User: The target is a bacterial SufE family protein.

Target sequence: MCSDSATCATTTAAGPSGGTWSVPRSSAELTLPPRLAELVETLEGLERGERVDALISIAERFREVPERVARRPFPEDRRVPGCESQAFVWSVARPDGALDFHFAVENPQGISARAMAVILADTLAGESAEAIAAVPAEIVERIFGRELSTGKSLGLAGMLQFVQREARRAAARTGG

Starting minibinder: MRRRRRRFFFRLQGPAFFRVYRRYLRLRRLLRKLGDDESGEYRREYAILQEIMFDVIFFDDPQ

A model of the two together, with the target as the first chain:
């Protein structure tokens, strides 16, 4: 039961009470971050070849974490557990406390991880910790399709989970 | 049986992967610019490369 939180505020709460919110019926399902919702809708409508083309085009926009944020060798505590592409995640707070996300993908063939990194960075940057935490893991299947291998699915979901953990941790620090 | 399309482990890793990937990218650009492929040869090769890229990106298991 999760309906108890007084912070089940819709959008007026600027508070970083991330990770705790009432479970309102269905409205959370309808409130995906707008850029993510738009992207997912587009990708869901594509046939196999078109989806491959779109995801590769997205992956081509991948830029590795800037040196001002991290330099090699990358620390183990930034590595996504179980990701075969060896993805790493960093978050950087904006002046208003919202996060930007940066990634590294050390497997040179890690195209799906690079696409996922671009998607997460583009669509979740600046979103509230609550909005980020509410993103369901099914997003991975909606982006990449149902034919994704189990191993790749777990790694890509791990990237999302890492981002969500970063958001919760940042919110807890500022909410403290 | 539902192992997906099983792939040989000696395929597309390292330099061979990148040669295929660059060929995919090159044909994609070419077909976007030309708009027309008289013989259909580029489009047929592109379809093959799309399937290879799909397998590598989405189905191939870790080593």
């Amino acid at each position: 039961m999760c309906s108890d939180s007084a912070t089940c505020a819709t959008t007026t709460a600027a508070g970083p009470s991330g990770g705790t919110w009432s479970v309102p019926r269905s409205s959370a399902e309808l409130t995906l971050p707008p850029r993510l919702a738009e992207l997912v809708e587009t990708l869901e409508g594509l046939e196999r070849g078109e989806r491959v083309d779109a995801l590769i085009s997205i992956a081509e926009r991948f830029r590795e974490v800037p040196e001002r944020v991290a330099r090699r060798p990358f620390p183990e505590d930034r590595r996504v557990p179980g990701c075969e592409s060896q993805a790493f995640v960093w978050s950087v707070a904006r002046p208003d406390g919202a996060l930007d996300f940066h990634f590294a993908v050390e497997n040179p063939q890690g195209i799906s991880a690079r696409a996922m990194a671009v998607i997460l960075a583009d669509t979740l940057a600046g979103e509230s910790a609550e909005a980020i935490a509410a993103v369901p893991a099914e997003i991975v299947e909606r982006i990449f399709g149902r034919e994704l291998s189990t191993g790749k699915s777990l790694g890509l979901a791990g990237m999302l989970q890492f981002v969500q953990r970063e958001a919760r941790r940042a919110a807890a620090r500022t909410g403290g | 049986m539902r192992r997906r399309r099983r792939r040989f482990f000696f395929r597309l890793q390292g330099p061979a992967f990148f040669r295929v990937y660059r060929r995919y990218l090159r044909l994609r650009r070419l077909l976007r610019k030309l708009g027309d492929d008289e013989s259909g040869e580029y489009r047929r090769e592109y379809a093959i490369l799309q399937e290879i890229m799909f397998d590598v990106i989405f189905f191939d298991d870790p080593q």

Model: All structures and binding effects here are computed predictions, not experimental measurements.

User: Is the Arg4Glu/Gln13Asn/Tyr21Lys mutant worth pursuing for binding?

Model: No, it is predicted to bind worse than the starting design. Tyr21, in the binder's first helix, rests against the target's Ile56 and Ile111. Lysine trades that for a salt bridge with target Glu60, while binder Arg28 loses its own bridge to Glu60. Loop positions 4 and 13 make little or no contact either way. Lost hydrophobic cover may be the cost, though the mutations are not separated.

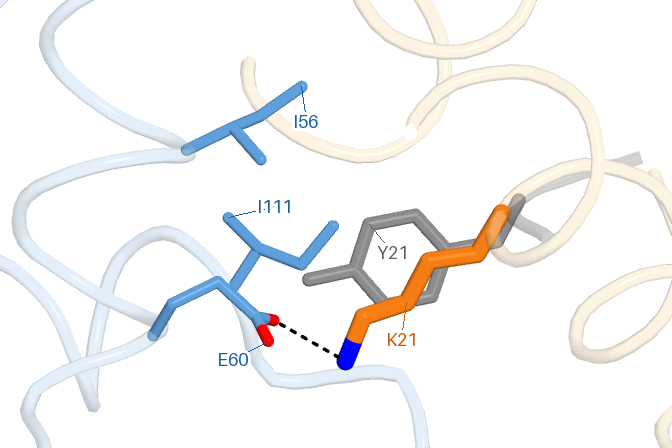
Tyr21Lys with target Ile56, Glu60 and Ile111, showing the old side chain in gray, the new one in orange and target residues in blue. Throughout, dashed lines are the polar contacts of just the one model drawn; some don't hold up in repeat predictions, and the text doesn't count them.

User: Does Arg4Met/Phe18Tyr/Phe54Met bind more tightly or more loosely than the starting design?

Model: More loosely, by prediction. In the binder's second helix, Phe54 lies across target Arg48, Val52 and Glu147, and methionine no longer reaches Glu147. In the first helix, Tyr18 keeps the phenylalanine's contact with target Pro108 but loses Gln109. Position 4 stays off the interface. Either aromatic replacement could be responsible.

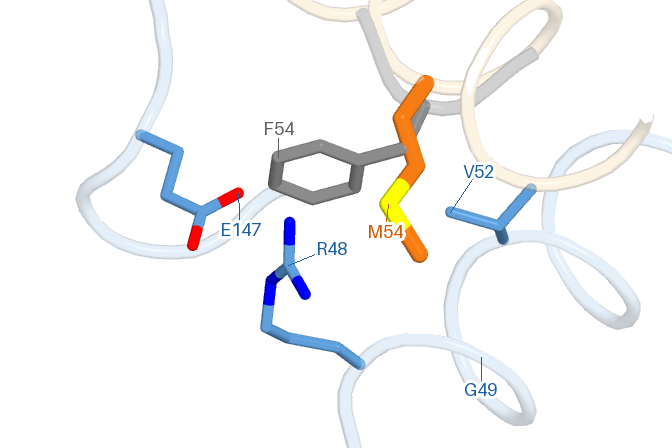
Phe54Met with target Arg48, Gly49, Val52 and Glu147.

User: Does Gln13Ser/Gly14Tyr/Phe18Lys improve binding, or is it a liability?

Model: It is a predicted liability. The backbone hydrogen bond to target Gln109 shifts from binder position 14 to Ser13, and Tyr14 settles against target Pro108. Lys18, however, makes no lasting contact where phenylalanine covered both residues. The new loop contacts may not make up for that ring.

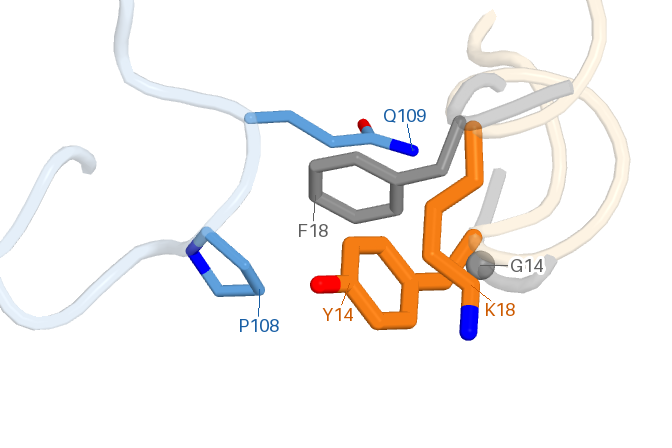
Gly14Tyr and Phe18Lys with target Pro108 and Gln109.

User: Could Gln50His boost affinity for the target?

Model: No, it is expected to reduce binding. Gln50, in the binder's second helix, hydrogen-bonds to the target's Gly49 backbone and to Asp53. Histidine keeps the Gly49 bond and leans on Gly49 and Val52, but lets go of Asp53. A flexible amide seems better suited than a rigid ring to linking both partners.

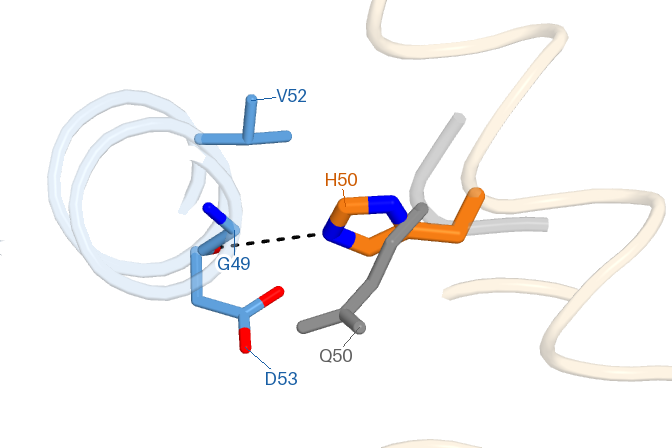
Gln50His with target Gly49, Val52 and Asp53.

User: Is Phe17Ile/Phe18Leu/Phe59Met worth pursuing?

Model: No, its predicted binding is worse. In the starting binder, Phe17 touches target Gln109 and Ile111, Phe18 touches Pro108 and Gln109, and Phe59, just past the second helix, touches Glu147. The mutant has no reliable placement, so its contacts are unknown. All the replacements stay hydrophobic, hinting that ring size or shape matters at one or more of these sites.

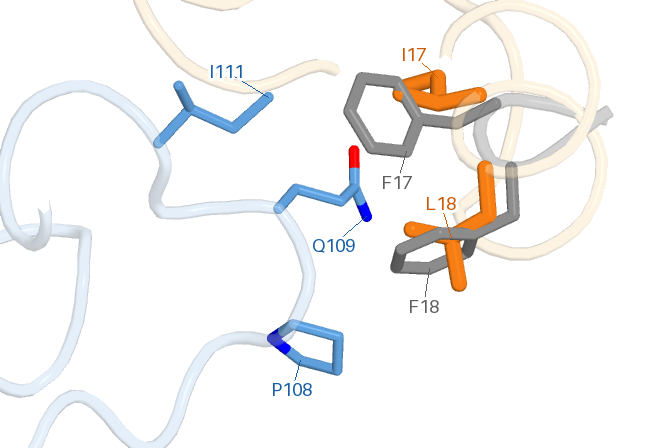
Phe17Ile and Phe18Leu with target Pro108, Gln109 and Ile111.

User: Does Leu12His tighten or loosen binding?

Model: It loosens it in the model. Leu12, in the loop before the binder's first helix, hydrogen-bonds through its backbone to target Gln109. With histidine, the complex cannot be modelled dependably. Histidine could make the same backbone bond, so the contacts do not explain this result.

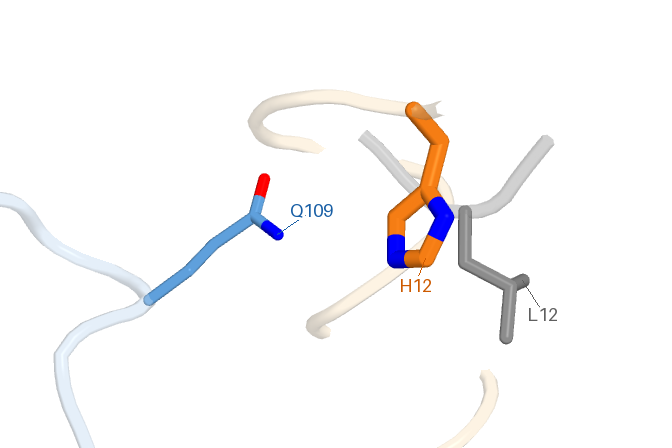
Leu12His, laid onto the earlier design's pose, with target Gln109.

User: Is Tyr46Phe an improvement or a liability?

Model: A liability, according to the prediction. Tyr46, in the binder's second helix, hydrogen-bonds to target Asp53. Without the hydroxyl, the ring has no stable contact, and binder Gln50 also releases Asp53. Binder Arg28 and Arg32 form salt bridges to that aspartate, but these apparently do not replace the neutral hydrogen bonds.

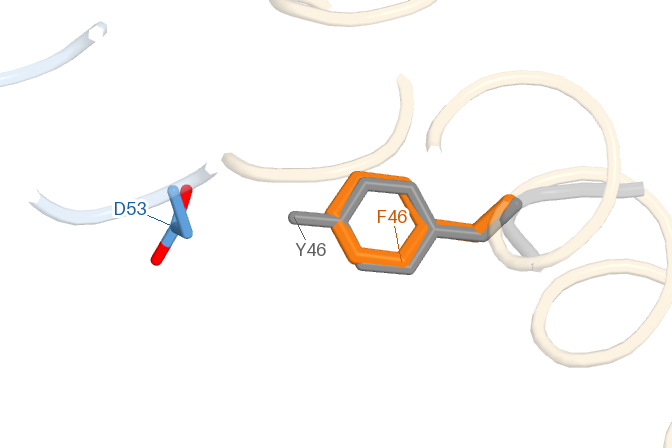
Tyr46Phe with target Asp53.

User: Could Phe58Met boost binding?

Model: Yes, a large boost is predicted. At the end of the binder's second helix, Phe58 sits against target Leu55, Phe144 and Leu148, with a backbone-to-backbone hydrogen bond to Ser149. Methionine gives up Leu55, keeps the rest, reaches Glu147 and adds backbone hydrogen bonding to Ser149. Neighbouring binder Ile57 leaves target Ser112 and gains Leu55 and Phe144. A flexible, unbranched side chain probably lets both residues settle into this hydrophobic patch. This mutant becomes the best design so far.

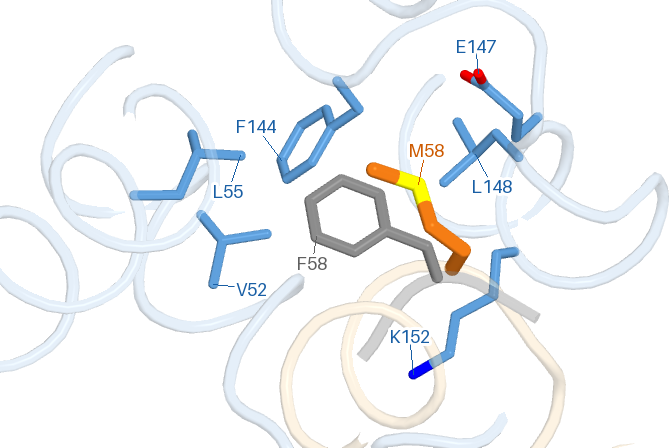
Phe58Met with target Val52, Leu55, Phe144, Glu147, Leu148 and Lys152.

User: With Met58 carried forward, is Tyr46Asn worth pursuing?

Model: No, it is predicted to bind worse than the best design so far. Asparagine can donate a hydrogen bond, but it is probably too short to reach target Asp53, and it finds no other steady partner. Target Glu60 also exchanges its salt bridge with binder Arg28 for contact with binder Tyr21. Together with Tyr46Phe, this suggests position 46 needs both length and a donor.

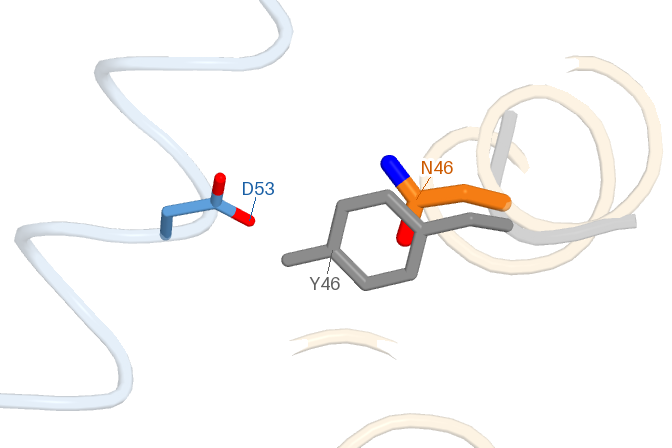
Tyr46Asn with target Asp53.

User: Does Tyr46Asn/Ile57Asp/Met58Glu bind more tightly or more loosely than the best design so far?

Model: Far more loosely, by prediction, and no trustworthy binding arrangement emerges. Binder Ile57 normally nestles among target Leu55, Ile56, Ile111 and Phe144, with Met58 beside it against Phe144 and Leu148. Burying carboxylates there would strip them of water, which plausibly adds to the penalty already seen for Tyr46Asn.

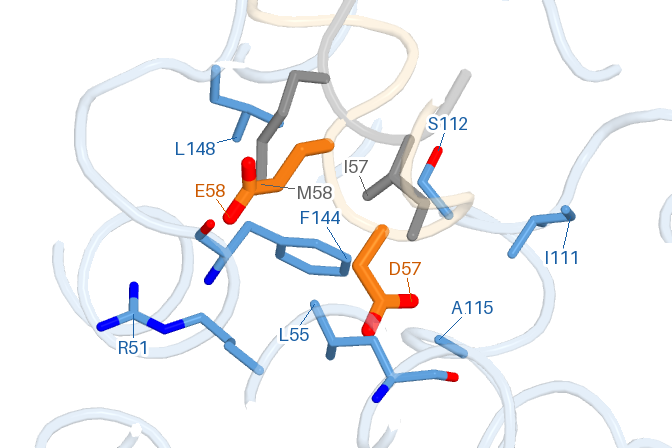
Ile57Asp and Met58Glu, laid onto the earlier design's pose, with target Arg51, Leu55, Ile111, Ser112, Ala115, Phe144 and Leu148.

User: Does Tyr21Leu help binding or hurt it?

Model: It is predicted to hurt. Binder Tyr21 lies against target Ile56, whereas leucine has no persistent contact. Target Asp53 also loses its hydrogen bond from binder Gln50 and gains a salt bridge with binder Arg28. Hydrophobicity alone seems insufficient at position 21, where the ring's reach may matter.

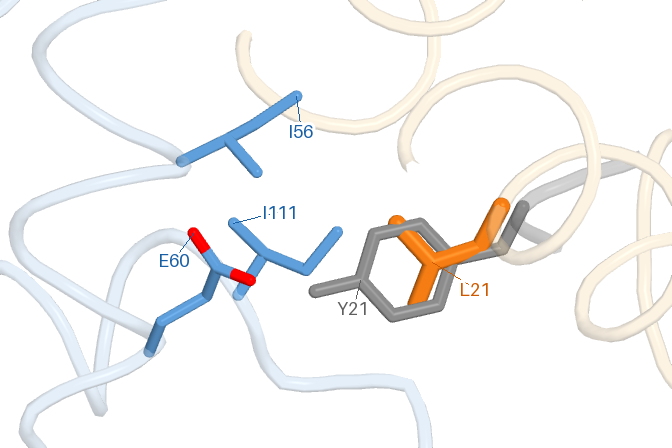
Tyr21Leu with target Ile56, Glu60 and Ile111.

User: Could Tyr21Glu/Phe54Tyr/Met58Ile raise affinity?

Model: No, a large drop is expected. Binder Glu21 loses target Ile56 and only grazes Ile111. Tyr54 stays against target Arg48 and Val52, but now meets Glu147 through a hydrogen bond. The branched Ile58 keeps methionine's nonpolar partners and the backbone-to-backbone link, yet loses the additional bonding to target Ser149. The changes at 21 and 58 are plausible costs, but neither is isolated.

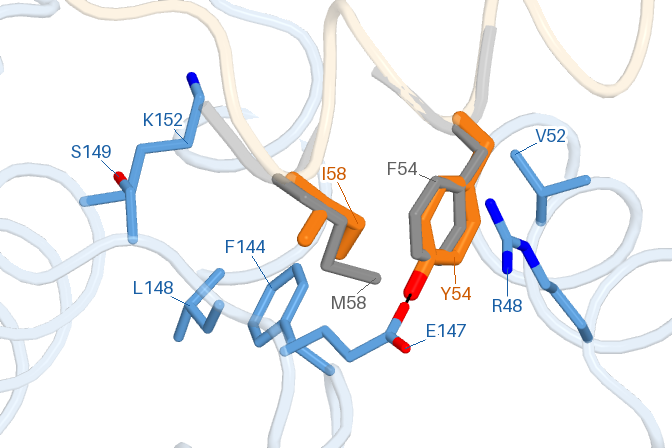
Met58Ile and Phe54Tyr with target Arg48, Val52, Phe144, Glu147, Leu148, Ser149 and Lys152.

User: Is the Phe18Leu/Arg28Glu/Asp60Ser mutant worth pursuing?

Model: No, it is predicted to bind far worse, with no reliable docking. Arg28, in the binder's first helix, hydrogen-bonds to target Ser57 and pairs with Glu60, which a glutamate would probably repel. The mutant also removes the binder's Phe18 ring from target Pro108 and replaces tail residue Asp60, which lies near the like-charged target Glu84 but bonds to Ser149 and the Lys152 backbone. The charge reversal is a reasonable suspect, though unproven.

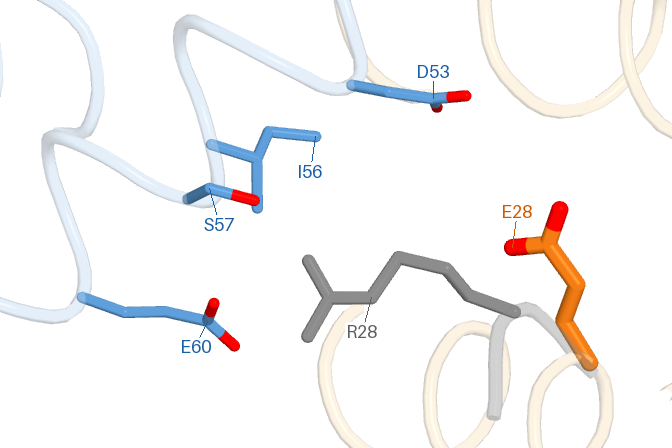
Arg28Glu, laid onto the earlier design's pose, with target Asp53, Ile56, Ser57 and Glu60.

User: Does Tyr24Phe bind more tightly or more loosely?

Model: More loosely than the best design so far, in the model. Tyr24, in the binder's first helix, rests on target Ile56 and hydrogen-bonds to Asp53. Phenylalanine keeps the Ile56 contact and loses only the hydrogen bond, which points to the hydroxyl as the useful difference.

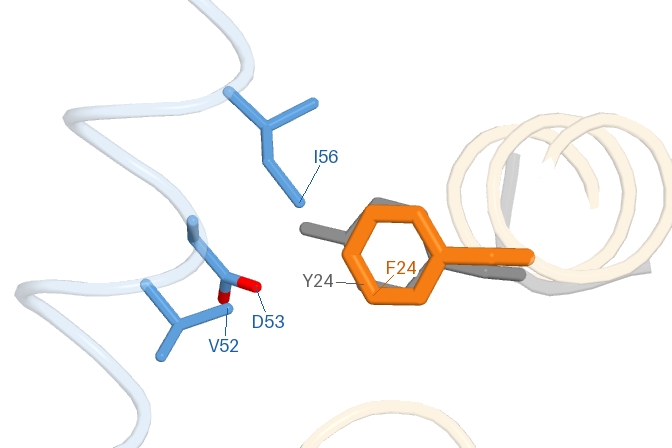
Tyr24Phe with target Val52, Asp53 and Ile56.

User: Does Tyr21Phe/Glu51Asn/Phe54Arg improve binding, or is it a liability?

Model: It is a large predicted liability, and the mutant's position on the target is uncertain. Binder Tyr21 touches target Ile56, and phenylalanine at least preserves a ring. Glu51, in the binder's second helix, has no steady partner in the best design so far. Phe54Arg puts a positive charge where a ring lay against target Arg48, Val52 and Glu147. Repulsion from Arg48 and lost nonpolar contact could contribute, but the mutations cannot be disentangled.

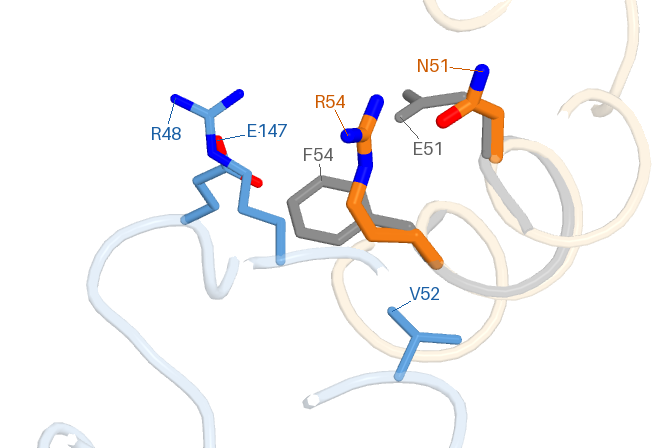
Phe54Arg and Glu51Asn with target Arg48, Val52 and Glu147.

User: Could Gly14Asp/Asp36Pro/Asp61Pro boost binding?

Model: Yes, it is predicted to bind better, and these mutations are kept. None of the new residues holds a target contact. Binder position 14 loses its backbone bond to target Gln109, tail position 61 loses its bond to Asn107, and position 36, in the second helix, stays off the interface. Elsewhere, binder Arg11 takes over from Leu12 in bonding to Gln109, Leu25 meets target Glu60, and binder Asp60 meets Gly151. The prolines may stiffen the binder helpfully, but the contacts offer no clear explanation, and no single mutation can be credited.

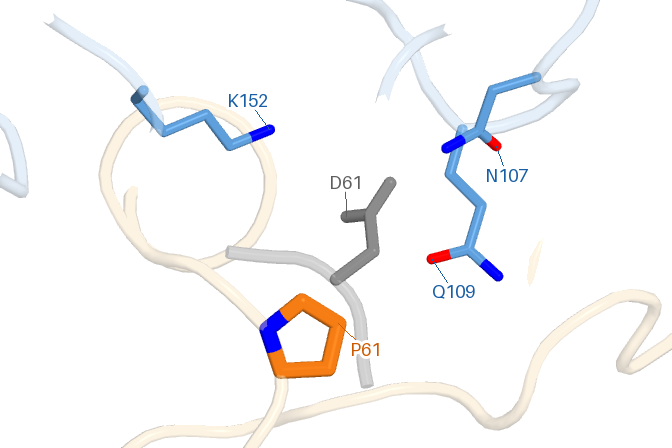
Asp61Pro with target Asn107, Gln109 and Lys152.

User: Which design is best overall, and what does this target want from a binder?

Model: The best carries Gly14Asp/Asp36Pro/Phe58Met/Asp61Pro. It has a confidently modelled interface and is predicted to bind far better than the starting design.

Final sequence: MRRRRRRFFFRLQDPAFFRVYRRYLRLRRLLRKLGPDESGEYRREYAILQEIMFDVIMFDPPQ

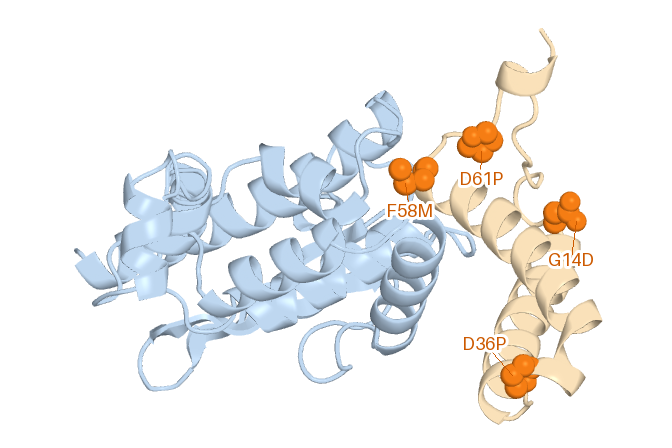
The whole final complex, with the target pale blue, the binder pale orange and the side chains that differ from the start as orange spheres.

The predictions favor a hydrophobic core, with binder Ile57 against target Ile56, Ile111 and Phe144, and a flexible methionine at 58 against Phe144 and Leu148, its backbone bonded to Ser149. Around it they favor tyrosine at 21 over target Ile56 and, on evidence from combined mutations only, phenylalanines at 17 and 18 by Pro108, Gln109 and Ile111, and at 54 by Arg48 and Val52.

On the polar side, they favor hydrogen-bond donors that reach target Asp53, namely binder Tyr24, Tyr46 and Gln50, and less certainly a positive Arg28 facing Ser57 and Glu60. They argue against removing those donors, shrinking the ring at 21 or putting histidine at 12. Mutants that bring charges to 54, 57 or 58, or reverse the charge at 28, also fare badly in the predictions, though always alongside other mutations.